# Mutating a minibinder against a Bacteroidota esterase

The binder covered the N-terminal strand of a lysophospholipase L1-like esterase from Bacteroidota, along with neighbouring loops and the helices on either side. Structures and outcomes alike were computed: binding effects were predicted by assessing modelled interfaces.

Target sequence: MVVIYVGINDVWHKQSSHTGTDYDKYLKFYQALINKIQGAGSKVVLVTPSVVGEKKDGTNELDADLNKYAEGIRSLAAKNNLPVCDLRKVFTEYEAKNNPEDKEKGILTVDRVHLNETGNKLVADQLLPLVK

Starting 71-residue binder: GRPVAIIQAESLSESNFKIMSKLLDKGLLIEKEHESSGEEVEVEIEVENNGDRIPLFIAREAEKFYNLHFV

Predicted complex (target, then binder):
């Protein structure tokens, strides 16, 4: 079984350093990777990008792009009949419940993007039932 | 349990896709006919021209996900 866990930096670095992958190419390469893994006889799990910034209610600068890439991945999962680990949904719902002070970091991330211990545990908890 | 490979590339660029394709062709991302259980292999691949890395984590036991670092 292979878990494809790539996309957050395609959004994050696209905005800050112009080194990310544009949406249409991202989905094309994502589909090609699915095809190659399945052709090798393995099952595939897809993962949506979590967060860049922990503010609530769509107030992080990259929320619109993260939502777009997450929806692209959900559509690929539906098209290929594959399971999705929807971290975009899980993380944004967690922030809504657990970030009353509307902080930019420190709930699930150390620096707005790299996960802290709580964030890592949340990812592991979401992956476990999909890979068993 | 079934072995699980996690591919956590810096980005899904054309260069990183080509590297992941080579890893799949070498069988590094998918373990075939393994006799040993409980073995873990971490393969990190750094793309020369831009410092990109493709962390590969192979977990034989799903509980070992709690010891991984995610982005």
């Amino acid at each position: 079984m292979v878990v494809i866990y790539v996309g957050i930096n395609d959004v994050w670095h696209k905005q800050s350093s112009h080194t990310g992958t544009d949406y249409d190419k991202y989905l094309k390469f994502y589909q090609a990777l699915i095809n190659k893994i399945q052709g090798a006889g393995s099952k595939v799990v897809l993962v949506t990008p979590s967060v860049v910034g922990e503010k609530k209610d769509g107030t992080n600068e990259l929320d619109a792009d993260l939502n777009k890439y997450a929806e692209g991945i959900r559509s690929l999962a539906a098209k290929n009949n594959l399971p999705v680990c929807d971290l975009r949904k899980v993380f944004t719902e967690y922030e809504a419940k657990n970030n009353p002070e509307d902080k930019e970091k420190g709930i699930l991330t150390v620096d707005r993007v790299h996960l802290n211990e709580t964030g890592n545990k949340l990812v592991a908890d979401q992956l476990l039932p999909l890979v068993k | 349990g079934r072995p699980v490979a996690i591919i956590q590339a810096e980005s899904l660029s054309e260069s990183n896709f080509k590297i992941m394709s080579k890893l799949l062709d070498k069988g590094l991302l998918i373990e075939k006919e393994h006799e040993s259980s409980g073995e873990e292999v971490e393969v990190e691949i750094e793309v020369e021209n831009n410092g990109d890395r493709i962390p590969l984590f192979i977990a034989r036991e799903a509980e070992k996900f709690y010891n991984l670092h995610f982005v």

Each round mutated the parent, meaning the best binder so far.

## Round 1

I'd call M20L, I30K and L68S a heavy loser for predicted binding. The variant had no reliable pose, so new contacts could not be read. In the parent, Met20 in helix 1 had rested on target Leu33, Leu68 had grazed target Asn120, and Ile30 had no steady partner. No single cause stood out.

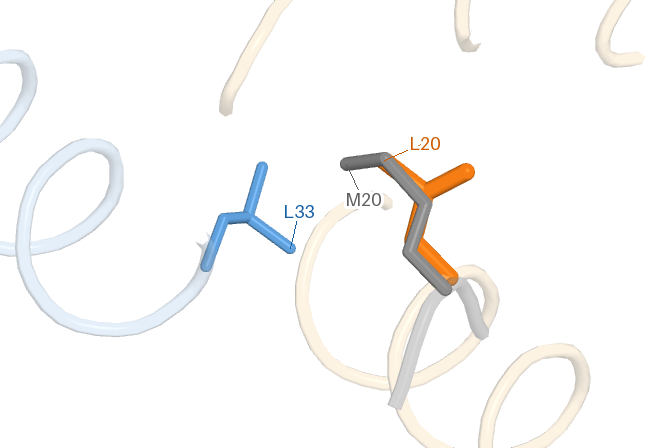
M20L beside target Leu33, with the old side chain gray, the new one orange and target residues blue. Each close-up shows one of several predicted models, with close polar atoms joined by dashes; the discussion ignores those that don't recur across predictions.

## Round 2

What V4I, A5V, L12D and F17L did to predicted binding was weaken it sharply. No dependable pose emerged. The parent's Val4 and Ala5 lay in the strand that paired with the target, while its loop residue Leu12 packed against target Val6, Tyr26, Phe29 and Tyr30. Binder Phe17 covered target Phe29, Ala32 and Leu33. Placing aspartate in this hydrophobic patch was plausibly costly.

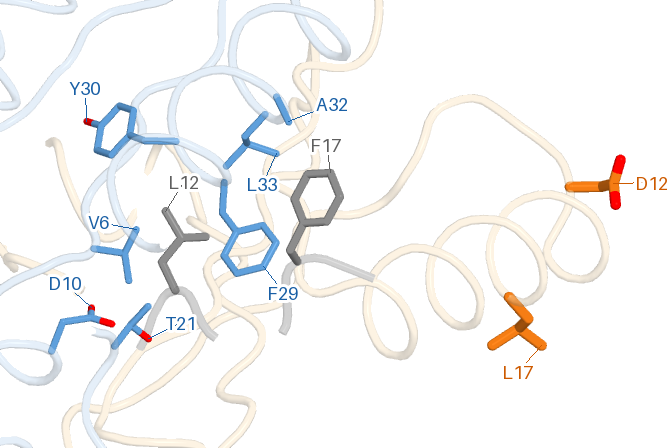
L12D and F17L overlaid on the parent's pose, near target Val6, Phe29, Tyr30 and Leu33.

## Round 3

With E31M, H69R and V71Q, predicted binding came out stronger than the parent's. At the binder's C-terminus, valine had touched target Ile8 and made a backbone hydrogen bond to target Tyr5. Glutamine reached further, hydrogen-bonding to target Tyr5, Ser50 and the backbones of Val113 and Leu115. Binder Met31 and Arg69 made only glancing contacts. The polar network may have helped, but no mutation was tested alone. This variant became the parent.

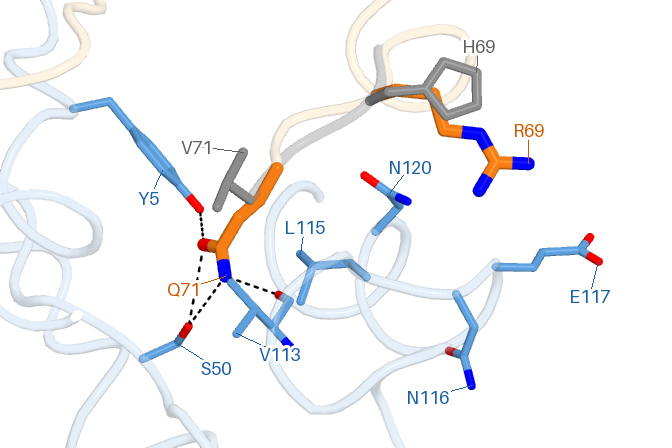
V71Q and H69R among target Tyr5, Ser50, Val113, Leu115 and Asn120.

## Round 4

The S13T, Y66H variant was predicted to bind far more tightly than the parent. Binder Thr13 made a backbone hydrogen bond to target Thr21, as did binder Leu12, which had lost that bond in round 3. In helix 2, His66 kept tyrosine's contact with target Ala124 and hydrogen bond to Asp125, but shed packing on Lys121 and Leu128. A better-seated loop might explain part of the gain. Both mutations were carried forward.

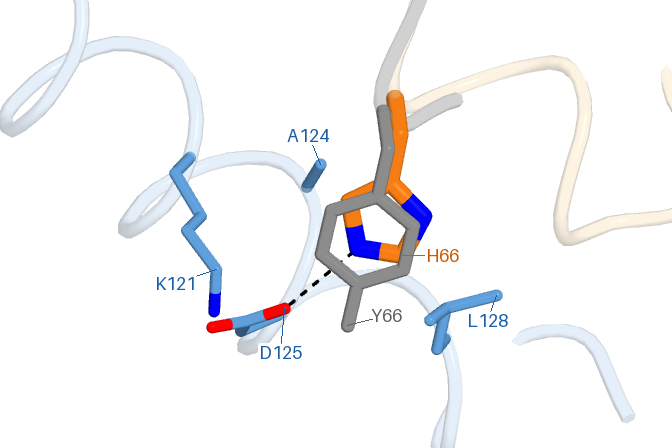
Y66H facing target Lys121, Ala124, Asp125 and Leu128.

## Round 5

Introducing L12V and M31W brought a steep decline in predicted binding. The complex could not be modelled with confidence. Valine may have been too short to fill Leu12's place among the target's aromatic rings, or tryptophan too bulky where Met31 had brushed target Met1 and Val2.

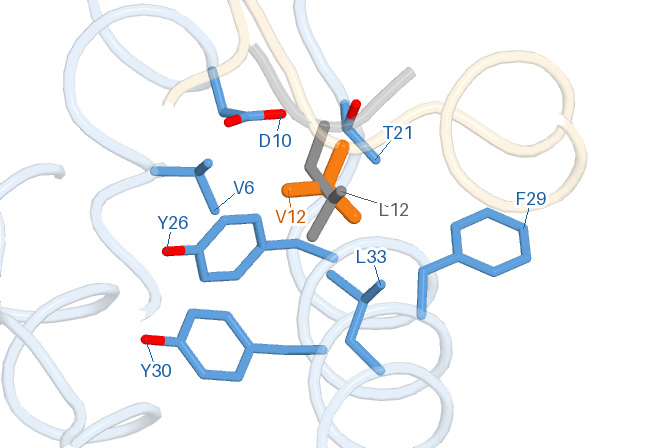
L12V near target Val6, Tyr26, Phe29 and Tyr30.

## Round 6

The consequence of I6L, L24I and K26R was greatly weakened predicted binding. Binder residue 6 kept target Val3 and added Tyr5, residue 24 stayed on target Lys36 and Ile37, and residue 26 remained uninvolved. Elsewhere, packing on target Ile4, Val6 and Lys36 was lost. Leucine favors strands less than isoleucine does, so I6L may have unsettled the pairing, though the contacts hardly explained so large a drop.

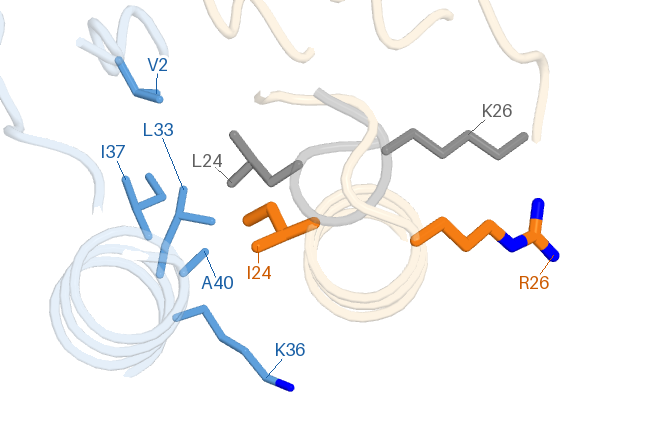
L24I and K26R, with target Leu33, Lys36 and Ile37.

## Round 7

I'd call E10D, T13D, L24R and Q71M a major loser for modelled binding. No convincing pose remained. The parent's Glu10 and Thr13 had bonded to target Asn9 and Thr21 respectively, and Gln71 had held its polar network. Arginine put a positive charge where Leu24 had packed on target Lys36 and Ile37, a plausible liability among several.

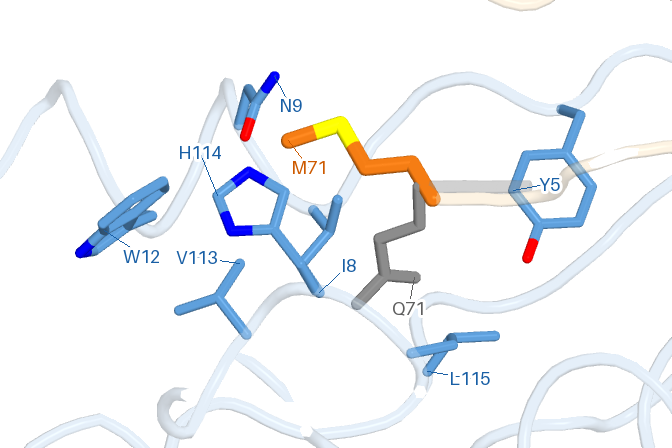
Q71M near target Tyr5, Ile8, Val113 and Leu115.

## Round 8

What A5D, L12Y and F17L did to computed binding was weaken it severely. The pose was again uncertain. Aspartate brought charge to the binder's strand beside target Val2, while the other mutations reshaped both side chains covering target Phe29. The hydrophobic patch might have required a close steric fit.

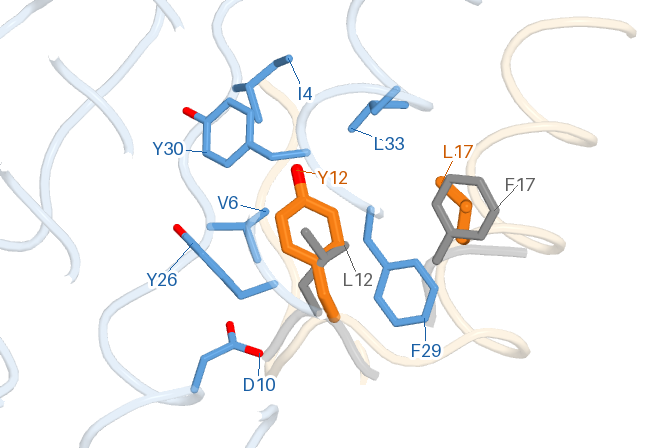
L12Y and F17L near target Tyr26, Phe29, Tyr30 and Leu33.

## Round 9

With A5H, E10Q and Q71I, predicted binding came out far weaker than the parent's. Binder His5 retained the strand's backbone bonds, and Gln10 stayed against target Asn9. Ile71 kept only a backbone bond to target Tyr5, giving up glutamine's network. That loss was the most visible, but the larger side chain at binder position 5 could also have been responsible.

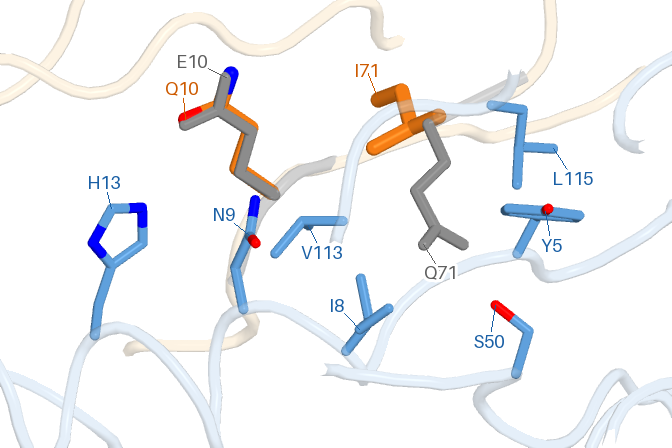
Q71I and E10Q, with target Tyr5, Asn9, Ser50 and Leu115.

## Round 10

The A5G, I6E, E10D, F17Y variant was predicted to bind much less tightly than the parent. It yielded no trustworthy pose. Glycine could have loosened the binder's strand, glutamate replaced hydrophobic packing on target Val3, and tyrosine brought a hydroxyl toward the nonpolar patch around target Leu33. Their effects could not be separated.

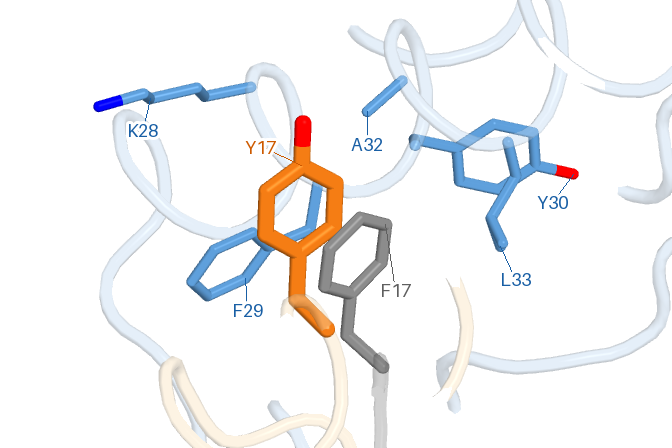
F17Y overlaid on the parent's pose, beside target Phe29, Ala32 and Leu33.

## Round 11

Introducing I7L, H66R and Q71V produced a large decline in predicted binding. Binder Leu7 kept its backbone bonds but shifted its packing from target Ile4 to Leu33. Arg66 formed a salt bridge with target Asp125, yet approached the like-charged target Lys121. Val71 touched only target Tyr5. Altered strand packing or charge repulsion may have outweighed the salt bridge.

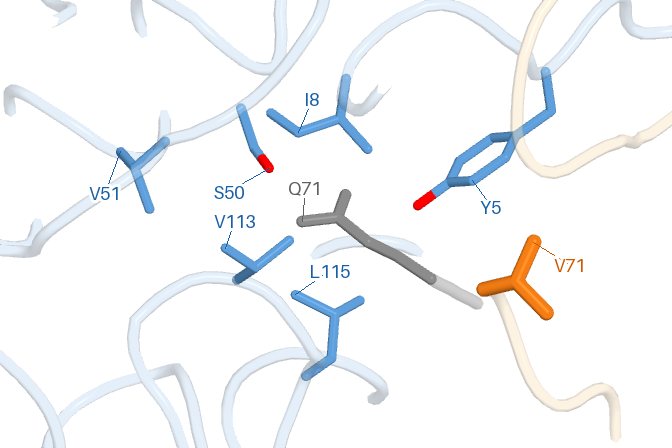
Q71V near target Tyr5, Ile8, Ser50 and Leu115.

## Round 12

The consequence of Q8K, L12D and F70H was much weaker predicted binding. No pose could be assigned confidently. The parent's Gln8 had lain on target Tyr5, and its Phe70 on target Tyr5, Val123, Ala124 and Leu127. With Leu12 also replaced, hydrophobic anchors on both sides of the target strand became polar, a likely source of the damage.

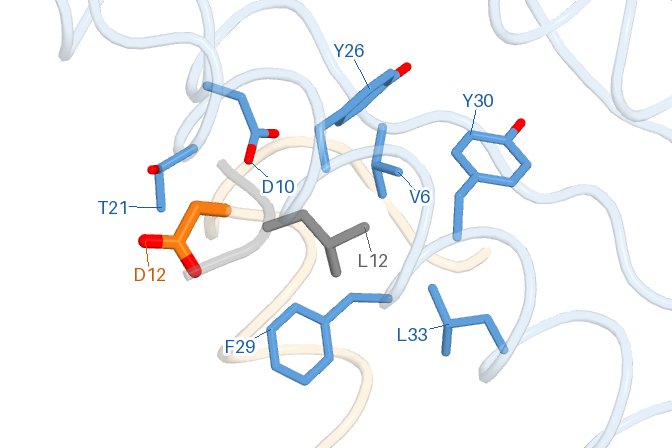
L12D among target Val6, Tyr26, Phe29 and Tyr30.

## Round 13

I'd call S21T, K26R, H34M and E40D a winner for predicted binding. Binder Thr21 packed on target Lys36 as serine had, and the other mutated residues had no steady target contact. Binder Ile6 gained target Tyr5, and Met31 settled onto target Met1 and Val2. The benefit may have been indirect. This variant became the parent.

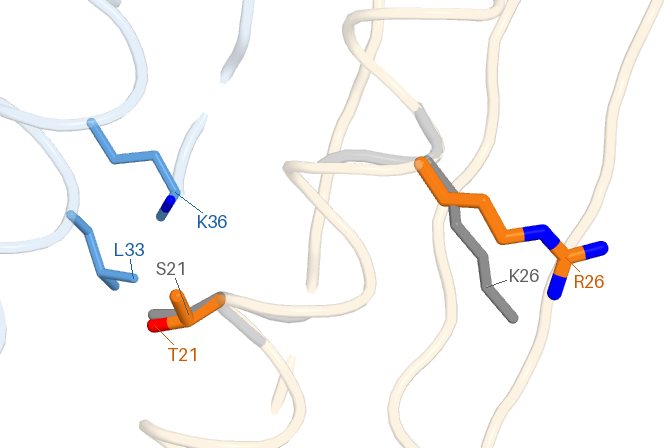
S21T and K26R, with target Leu33 and Lys36.

## Round 14

What R2P, L24I and S36K did to predicted binding was leave it about as it was. Binder Ile24 kept target Ile37 and added Lys36, while positions 2 and 36 stayed out of contact. Some contacts with target Met1 and Tyr5 disappeared. With L24I tolerated here and K26R in round 13, I6L became the likeliest culprit in round 6. The parent was retained.

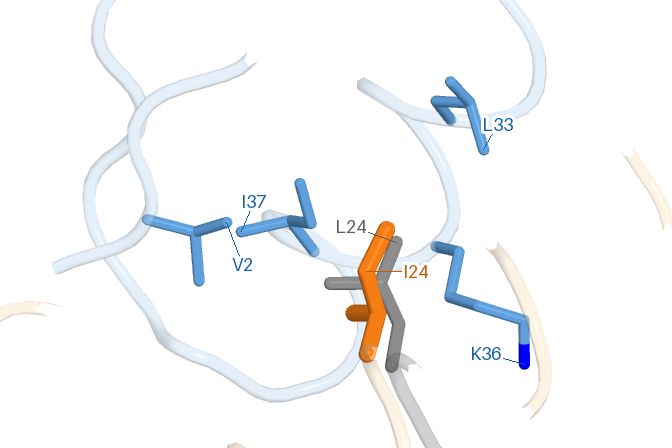
L24I beside target Lys36 and Ile37.

## Round 15

With E14Y, F65M and F70E, predicted binding came out weaker than the parent's. Binder Tyr14 packed on target Phe29 as glutamate had. Met65 lost phenylalanine's hold on target Leu127 and Val131, and Glu70 lost all steady contact. Uncovering the nonpolar face of this target helix probably accounted for the decline.

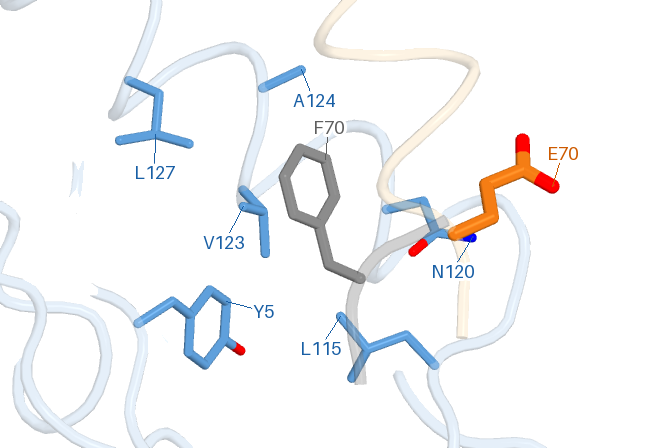
F70E near target Tyr5, Val123, Ala124 and Leu127.

## Round 16

The E10G, M31E, S36K, Q71V variant was predicted to bind about as tightly as the parent. Binder Gly10 kept the backbone bond to target Asn9, Glu31 traded packing for a hydrogen bond to target Met1's backbone, and Lys36 made no steady contact. Val71 retained only a backbone bond to target Tyr5. Glutamine's network therefore seemed dispensable here, pointing toward the accompanying mutations in rounds 9 and 11. The parent was retained.

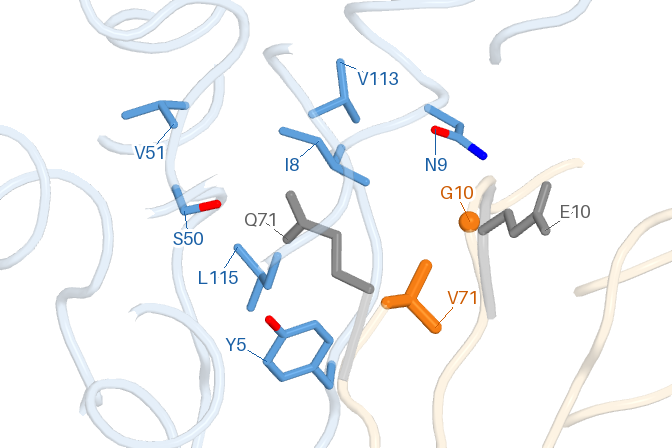
Q71V and E10G, with target Tyr5, Asn9, Ser50 and Leu115.

## The final design

The round 13 variant was the best overall, carrying S13T, S21T, K26R, E31M, H34M, E40D, Y66H, H69R and V71Q. It had a confidently modelled interface and far stronger predicted binding than the start.

Final sequence: GRPVAIIQAESLTESNFKIMTKLLDRGLLIMKEMESSGEDVEVEIEVENNGDRIPLFIAREAEKFHNLRFQ

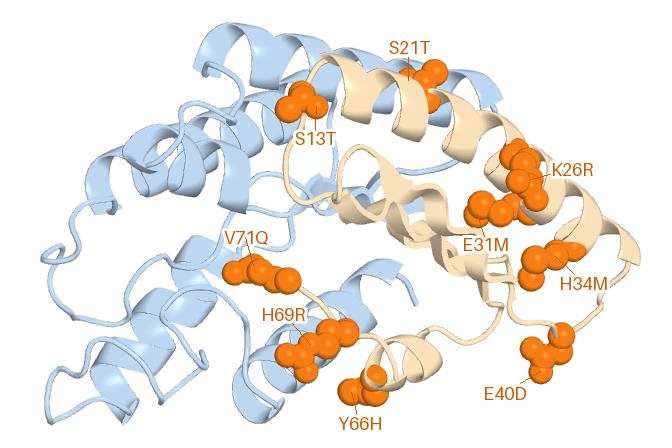
The final complex, with the target pale blue, the binder pale orange and the changed side chains as orange spheres.

## What this target wants

Because mutations always came in groups, these preferences are inferences. The predictions favored a binder strand paired with target Met1, Val3 and Tyr5, keeping small Ala5 and β-branched Ile6 and Ile7. They also favored hydrophobic anchors on both sides: binder Leu12 and Phe17 around target Phe29, and binder Phe65 and Phe70 around target Leu127.

At the edges, the favored design had Thr13 bonded to target Thr21, His66 bonded to target Asp125, and Asp25 in a salt bridge with target Lys36. Binder position 24 accepted leucine or isoleucine, and position 71 accepted glutamine or, in one combination, valine. The predictions argued against resizing the anchors, putting charge on them or on binder positions 5 and 6, and placing arginine near target Lys121.